# Designing a nanobody against HypA

The target is hydrogenase maturation factor HypA from a Chloroflexota bacterium.

Target sequence: MHEGALTEDLFEHVLIHAKEANARRVARVKVTIGALSDATPDSIKFYFDALAPGTLAEGAALEFESAPGLAHCVACNKDVEIDELYAACPDCGAFPLKVTRGNGVYLSSLEVETDEAKHEHIHK

Starting nanobody, numbered sequentially: QVQLVESGGGSVQAGGSLRLSCAASGVISSFLSVGWFRQAPGKQREFVAAIDSRRGRTYYADSVKGRFTITRDNAKNTMYLQMDSLKPEDTAVYYCNAERLLVGDEVQDYWGQGTQVTVSS

Predicted complex (target, then binder):
Amino acid sequence: MHEGALTEDLFEHVLIHAKEANARRVARVKVTIGALSDATPDSIKFYFDALAPGTLAEGAALEFESAPGLAHCVACNKDVEIDELYAACPDCGAFPLKVTRGNGVYLSSLEVETDEAKHEHIHK
Amino acid sequence: QVQLVESGGGSVQAGGSLRLSCAASGVISSFLSVGWFRQAPGKQREFVAAIDSRRGRTYYADSVKGRFTITRDNAKNTMYLQMDSLKPEDTAVYYCNAERLLVGDEVQDYWGQGTQVTVSS
Repeated sequence: MHEGALTEDLFEHVLIHAKEANARRVARVKVTIGALSDATPDSIKFYFDALAPGTLAEGAALEFESAPGLAHCVACNKDVEIDELYAACPDCGAFPLKVTRGNGVYLSSLEVETDEAKHEHIHK
Repeated sequence: QVQLVESGGGSVQAGGSLRLSCAASGVISSFLSVGWFRQAPGKQREFVAAIDSRRGRTYYADSVKGRFTITRDNAKNTMYLQMDSLKPEDTAVYYCNAERLLVGDEVQDYWGQGTQVTVSS
């Protein structure tokens, strides 16, 4: 499944960053789902929960937020919101604008517990 | 590692047809998008056509709309560009492209080596 592969990549990033922070446990994972993505919170949580047992991320709470689809318009020299993978610039009509953000799933932050019983908030 | 290999290029008279193929070493349905670009001598590479792999929606440059048709065969892991009513302006090297999502804000692009299409008057 497309979401399965994305979630495996997300999960690996979670573990890498948790280990870099010397975490005993991952308490919370904040995930941004791009508006152009067809992934859903339920699908990401399903795959993540299947991967997590026996790892630092077991039992982590997942939180979700969204981000708009963005493309860069060279003619206007700015980022614009788009709602398709290939779109015309809403300001000047240039086509095609290629999506640069909002088509995938992103790790936004982690909250981890360390041996000193404190939570660290790791921004991505 | 993903590799894309184009085939089906050649020379044809104006008004003729060609069918380009792009065979992928990765599963085509797992990419964000697959498509075709072209580059004529002395010009920048330009968009021709693409498929949104998740939704199956197709996109065409205005210059080829109605004449070119992009399709895919997931069982053969191959994408096709049917080019009908060819014009001398369509003469270019045609490149197959695929994009894979990465975690974060990045998209990984893969490109084929290109196949020459020449359309004579």

All structures and outcomes here are computed predictions, not laboratory measurements.

## Variant 1

Q: Binder Leu101, in CDR3, packs against target Asn103 and Gly104. What does mutating leucine 101 to alanine do?

A: The mutation is predicted to be advantageous, and this variant becomes the parent, the design to beat. Alanine only grazes the target. Binder Ser33 gains packing with target Tyr86, while binder Arg54 loses two hydrogen bonds. Less bulk may let the nanobody settle differently.

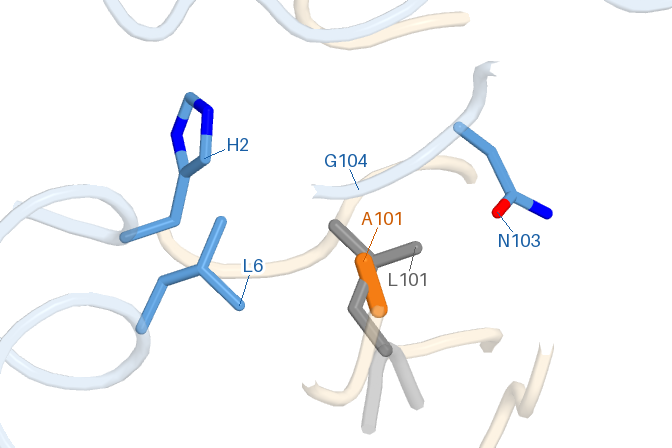
Leucine 101 (old, gray) to alanine (new, orange), with target Leu6, Asn103 and Gly104 (blue). In every panel, a dashed line is a polar contact in that particular model; a bond that most other predictions lack is treated as absent in the text.

## Variant 2

Q: In CDR3, Glu99 brushes target Tyr86 and Val107 brushes target Asn103. What about glutamate 99 to aspartate with valine 107 to leucine?

A: The pair is predicted to be tolerated, and the parent stays. Aspartate finds no lasting partner, and leucine remains peripheral.

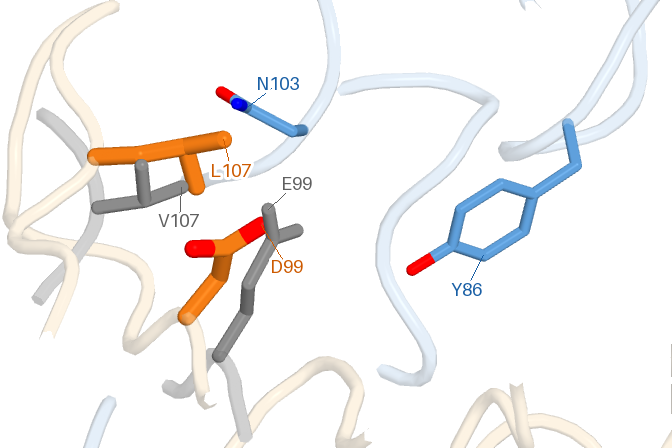
Glutamate 99 to aspartate and valine 107 to leucine, with target Tyr86 and Asn103.

## Variant 3

Q: CDR2's Arg54 hydrogen-bonds to the target's Ala35 backbone and rests against its Asp38, while binder Ala101 makes only glancing contact. What follows from arginine 54 to tyrosine with alanine 101 to leucine?

A: Together they are predicted to be severely damaging, leaving no reliable binding mode. The starting design accommodated Leu101, so suspicion falls on removing a positive charge beside target Asp38.

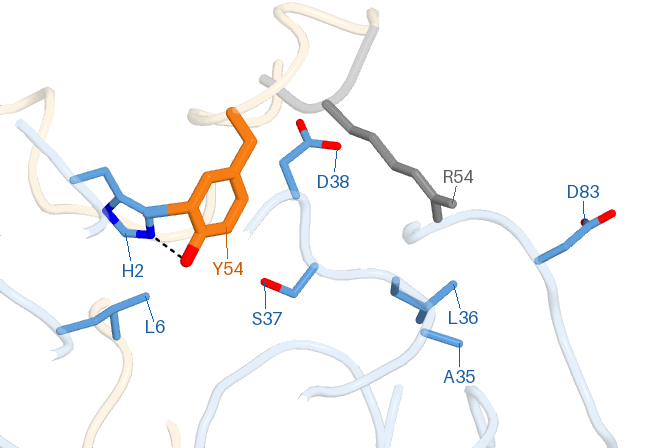
Arginine 54 to tyrosine, with target Ala35, Leu36, Ser37 and Asp38.

## Variant 4

Q: Binder Val103 lies against target Asp9, Leu10 and His13, Gly104 hydrogen-bonds to the target's Val105 backbone, and binder Val107 brushes target Asn103. How do valine 103 to proline, glycine 104 to threonine and valine 107 to leucine fare?

A: This variant is predicted to be advantageous and replaces the parent. Proline packs against target Asp9 and His13, with a backbone hydrogen bond to target Leu107. Threonine makes light contact, and leucine packs against target Val99 and Asn103. Binder Arg55 and Glu99 gain salt bridges. A stiffer CDR3 may help, though no mutation is isolated.

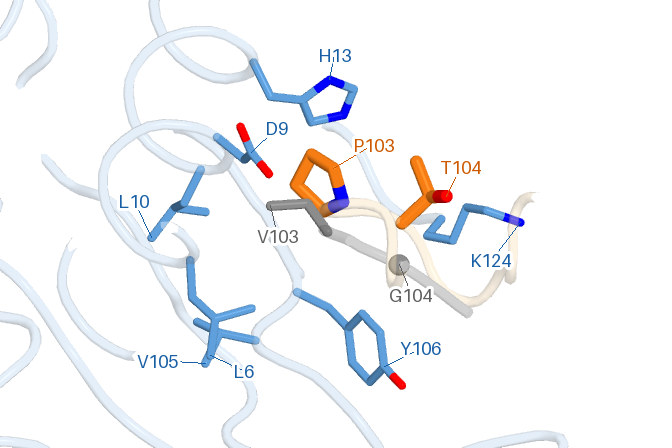
Valine 103 to proline and glycine 104 to threonine, with target Asp9, Leu10, His13 and Val105.

## Variant 5

Q: Binder Asn97, at the base of CDR3, has no consistent contact. What happens with asparagine 97 to tyrosine?

A: It is predicted to be tolerated, leaving the parent in place. Tyrosine packs against target Lys98 and hydrogen-bonds to it, but these additions bring no clear gain.

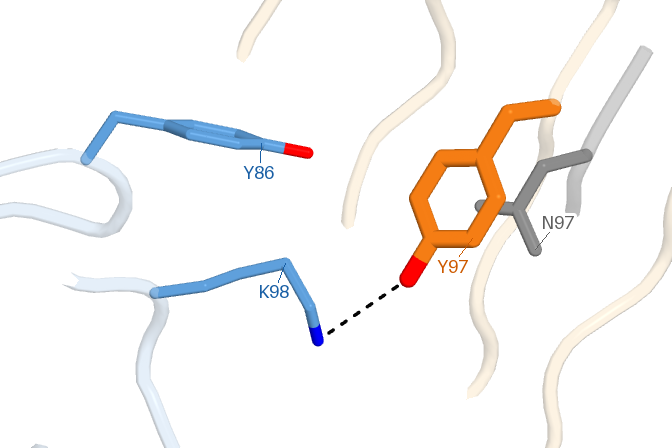
Asparagine 97 to tyrosine, with target Tyr86 and Lys98.

## Variant 6

Q: Tyr59 in CDR2 rests on target Glu84 and Tyr86. What is the effect of tyrosine 59 to phenylalanine?

A: This mutation is predicted to be tolerated, without displacing the parent. Phenylalanine keeps both contacts, suggesting that the ring matters more than the hydroxyl.

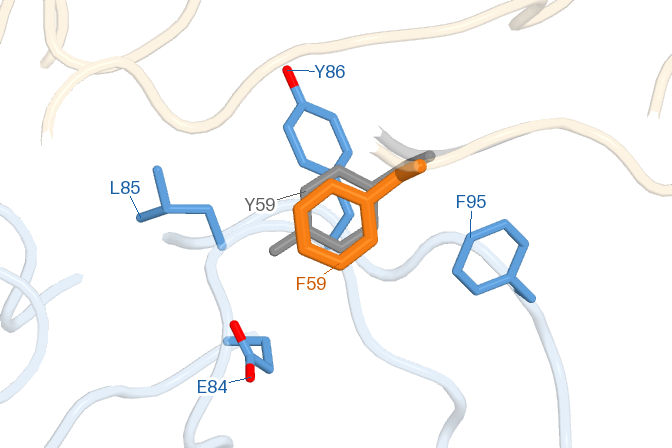
Tyrosine 59 to phenylalanine, with target Glu84, Tyr86 and Phe95.

## Variant 7

Q: Binder Arg57 forms a salt bridge with target Glu84. Binder Leu102 skims target Val105 and Tyr106, and Asp105 sits loosely by target Arg101. What about arginine 57 to tyrosine, leucine 102 to isoleucine and aspartate 105 to lysine?

A: The combination is predicted to be highly damaging. The salt bridge disappears, while isoleucine and lysine make only faint contacts. Losing that charge pair could be responsible, as could placing lysine near target Arg101.

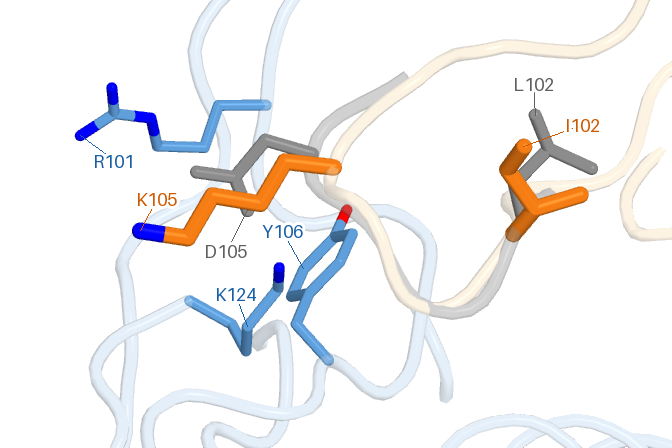
Aspartate 105 to lysine and leucine 102 to isoleucine, with target Arg101, Tyr106 and Lys124.

## Variant 8

Q: Binder Tyr59 packs against target Glu84 and Tyr86, Glu99 pairs with target Lys98, and Asp105 lies near target Arg101. How do tyrosine 59 to arginine, glutamate 99 to phenylalanine and aspartate 105 to phenylalanine perform?

A: They are predicted to be severely damaging, and the nanobody cannot be placed with confidence. A packing ring and two acids near positive target residues vanish together, so the cause is unresolved.

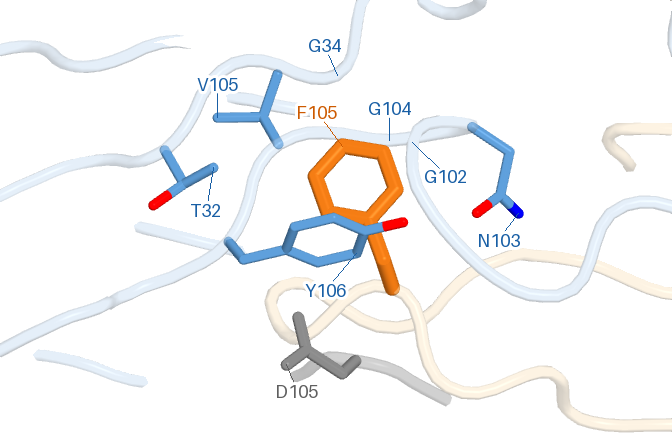
Aspartate 105 to phenylalanine, overlaid on the parent's pose, with target Asn103, Gly104, Val105 and Tyr106.

## Variant 9

Q: CDR2's Asp52 sits against target Leu85. What does aspartate 52 to tyrosine do?

A: On its own, it is predicted to be severely damaging. No convincing complex emerges. Although leucine is a natural partner for a ring, this site may lack room for one.

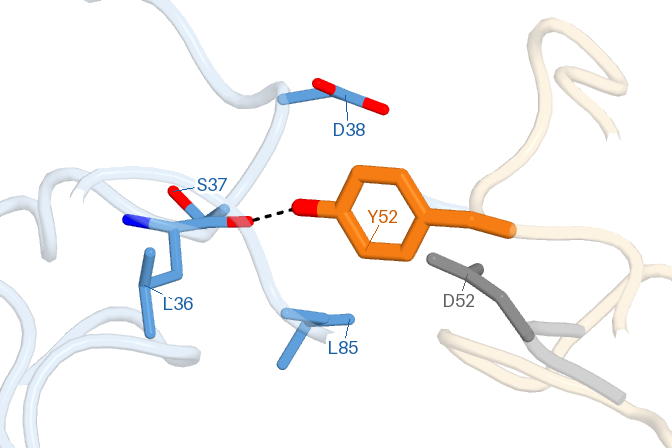
Aspartate 52 to tyrosine, with target Leu36, Ser37, Asp38 and Leu85.

## Variant 10

Q: Binder Arg55 hydrogen-bonds to the target's Leu36 backbone and pairs with its Asp38. What comes of arginine 55 to leucine?

A: Leucine is predicted to be tolerated, and the parent is kept. Both interactions go, as does binder Glu99's salt bridge. The contacts do not explain why this costs so little.

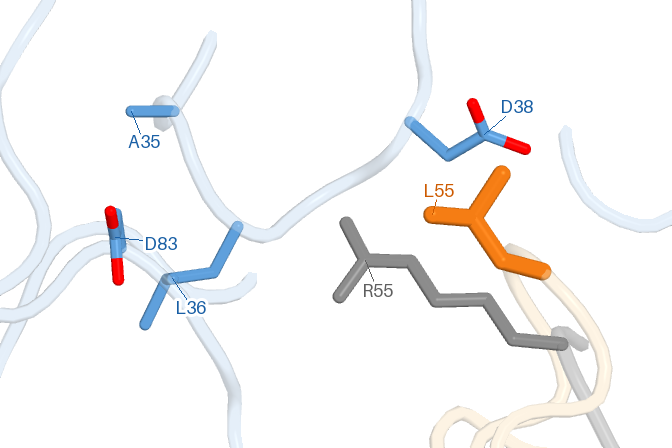
Arginine 55 to leucine, with target Ala35, Leu36 and Asp38.

## Variant 11

Q: Binder Glu99 pairs with target Lys98, and Pro103 contacts target Asp9, His13 and Leu107. What about glutamate 99 to isoleucine with proline 103 to glycine?

A: This pair is predicted to be strongly damaging. The nanobody shifts, isoleucine merely grazes target Tyr86, and glycine loses contact. New hydrogen bonds elsewhere apparently cannot offset the lost charge and loop rigidity.

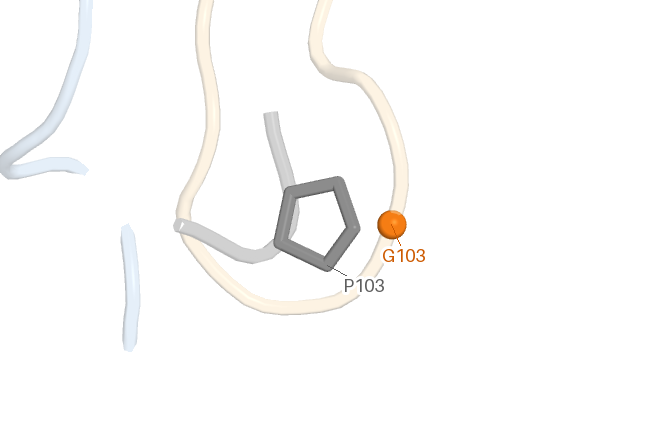
Proline 103 to glycine, with the parent overlaid on the new pose and no target residue near enough to draw.

## Variant 12

Q: Binder Asn97 has no regular partner, while Glu99 forms a salt bridge with target Lys98. How does asparagine 97 to tyrosine fare alongside glutamate 99 to aspartate?

A: The combination is predicted to be advantageous and becomes the parent. Tyrosine packs against target Lys98 and hydrogen-bonds to it, while aspartate keeps the bridge. Tyrosine alone made little difference, so the shorter acid may fit better beside the ring.

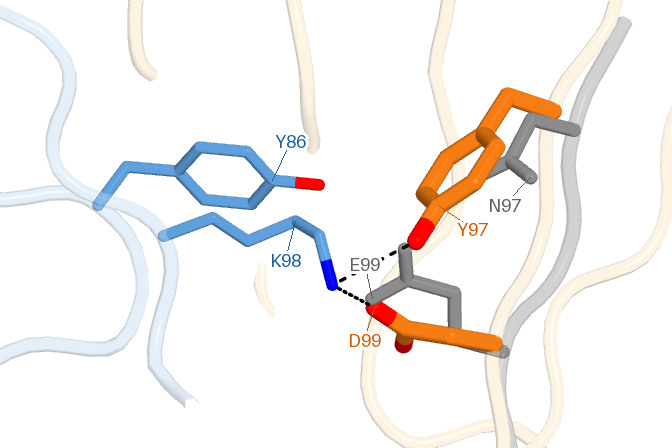
Glutamate 99 to aspartate and asparagine 97 to tyrosine, with target Tyr86 and Lys98.

## Variant 13

Q: Binder Pro103 meets the target helix at Asp9 and His13 and hydrogen-bonds to the target's Leu107 backbone. What does proline 103 to lysine do?

A: Lysine is predicted to be very damaging. It only brushes target Asp9, the nanobody moves, and several CDR2 contacts break. Proline's compact shape probably matters more here than an opposite charge.

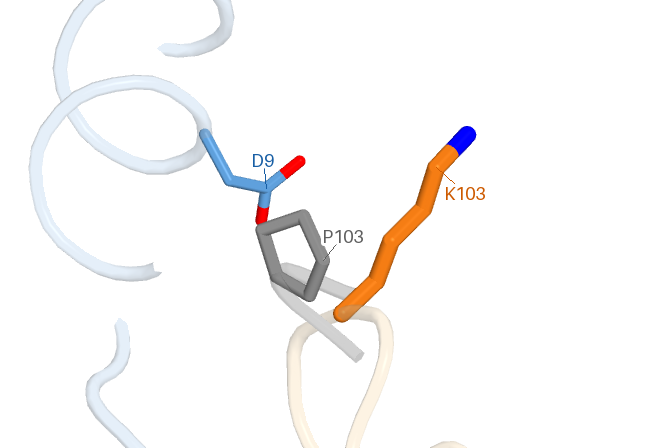
Proline 103 to lysine, with target Asp9 and the parent overlaid on the new pose.

## Variant 14

Q: CDR2's Ala50 packs against target Tyr86, and CDR3's Thr104 against target His13. What about alanine 50 to serine with threonine 104 to aspartate?

A: The variant is predicted to be severely damaging, with no dependable placement. Both mutations add polarity at packing sites, and either could be responsible.

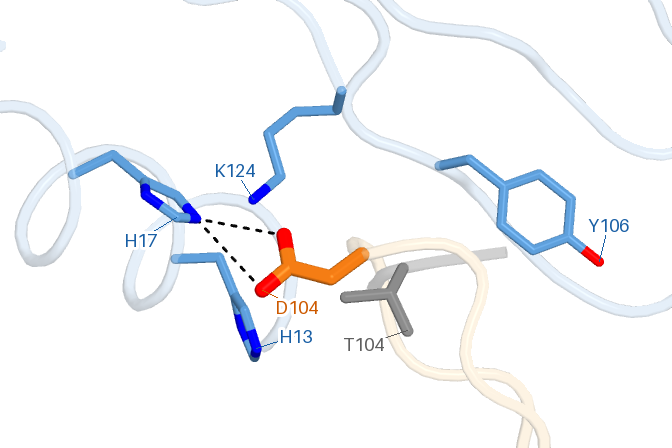
Threonine 104 to aspartate, with target His13, His17, Tyr106 and Lys124.

## Variant 15

Q: Binder Asp99 pairs with target Lys98, and Pro103 rests on the target helix. What follows from aspartate 99 to serine with proline 103 to valine?

A: These mutations are predicted to be highly damaging. Serine loses the salt bridge, and valine packs against the helix but lacks the hydrogen bond to target Leu107. Earlier parents carried valine, so the missing acid is a plausible, unproven cause.

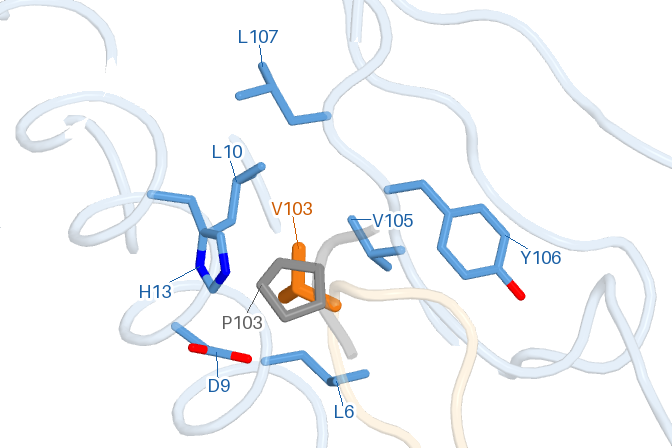
Proline 103 to valine, with target Asp9, Leu10, His13 and Leu107.

## Variant 16

Q: Binder Ala50, Asp52 and Thr104 touch target Tyr86, Leu85 and His13, respectively. How do alanine 50 to valine, aspartate 52 to serine and threonine 104 to isoleucine fare?

A: The trio is predicted to be severely damaging, and no credible pose remains. Added bulk could crowd the interface, or Asp52 may be needed to shape CDR2.

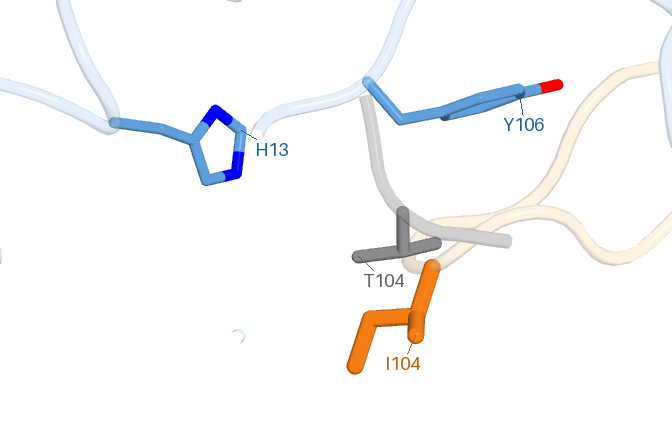
Threonine 104 to isoleucine, with target His13 and Tyr106.

## Variant 17

Q: Binder Asp99 forms a salt bridge with target Lys98. What is the effect of aspartate 99 to glutamine?

A: This single mutation is predicted to be strongly damaging. Glutamine holds no contact, and CDR2's interactions rearrange. Similarly sized glutamate could form the bridge, which points to charge as the missing feature.

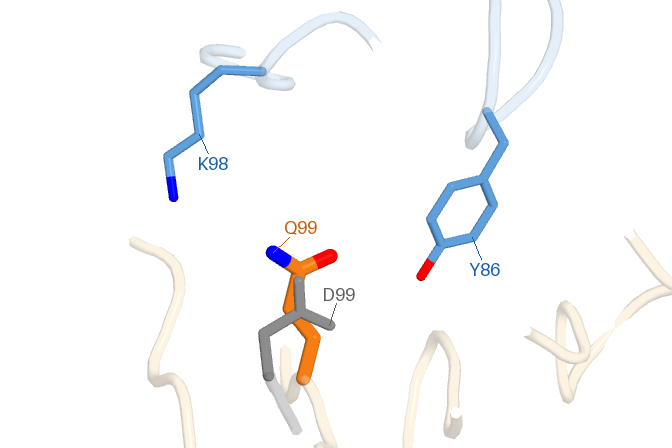
Aspartate 99 to glutamine, with target Tyr86 and Lys98.

## The final design

Variant 12 is the best overall, carrying Tyr97, Asp99, Ala101, Pro103, Thr104 and Leu107. It is predicted to be far better than the start, with moderate confidence in its interface.

Final sequence: QVQLVESGGGSVQAGGSLRLSCAASGVISSFLSVGWFRQAPGKQREFVAAIDSRRGRTYYADSVKGRFTITRDNAKNTMYLQMDSLKPEDTAVYYCYADRALPTDELQDYWGQGTQVTVSS

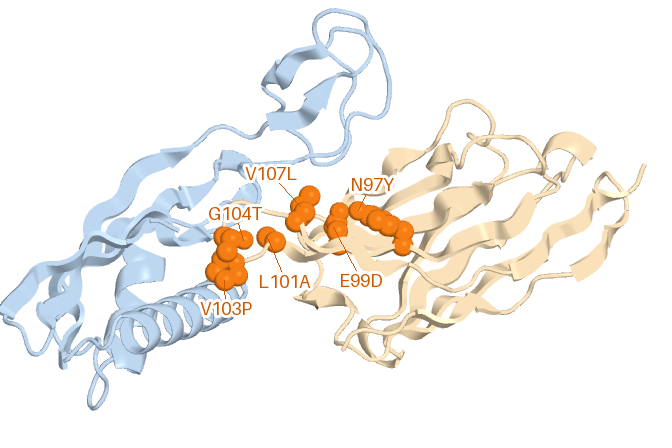
The final complex, with the target pale blue, the binder pale orange and mutated side chains as orange spheres.

## What this target wants

In CDR3, the predictions favor an acid at 99 facing target Lys98, preferably aspartate beside Tyr97. They also favor a small residue at 101 and proline at 103 against the target helix, accompanied by Thr104 and Leu107.

The target's Leu85 and Tyr86 loop is held by binder Leu32, Ser33, Phe47, Ala50, Asp52 and an aromatic ring at 59. Binder Arg54, Arg57 and Asp105 complement target Asp38, Glu84 and Arg101, although none was mutated alone. Binder Arg55 appears replaceable.

The predictions argue most directly against a neutral residue at binder position 99, tyrosine at 52 and lysine at 103. Mutations at 50 and 104 in the final parent also fare badly, though only combinations were tested.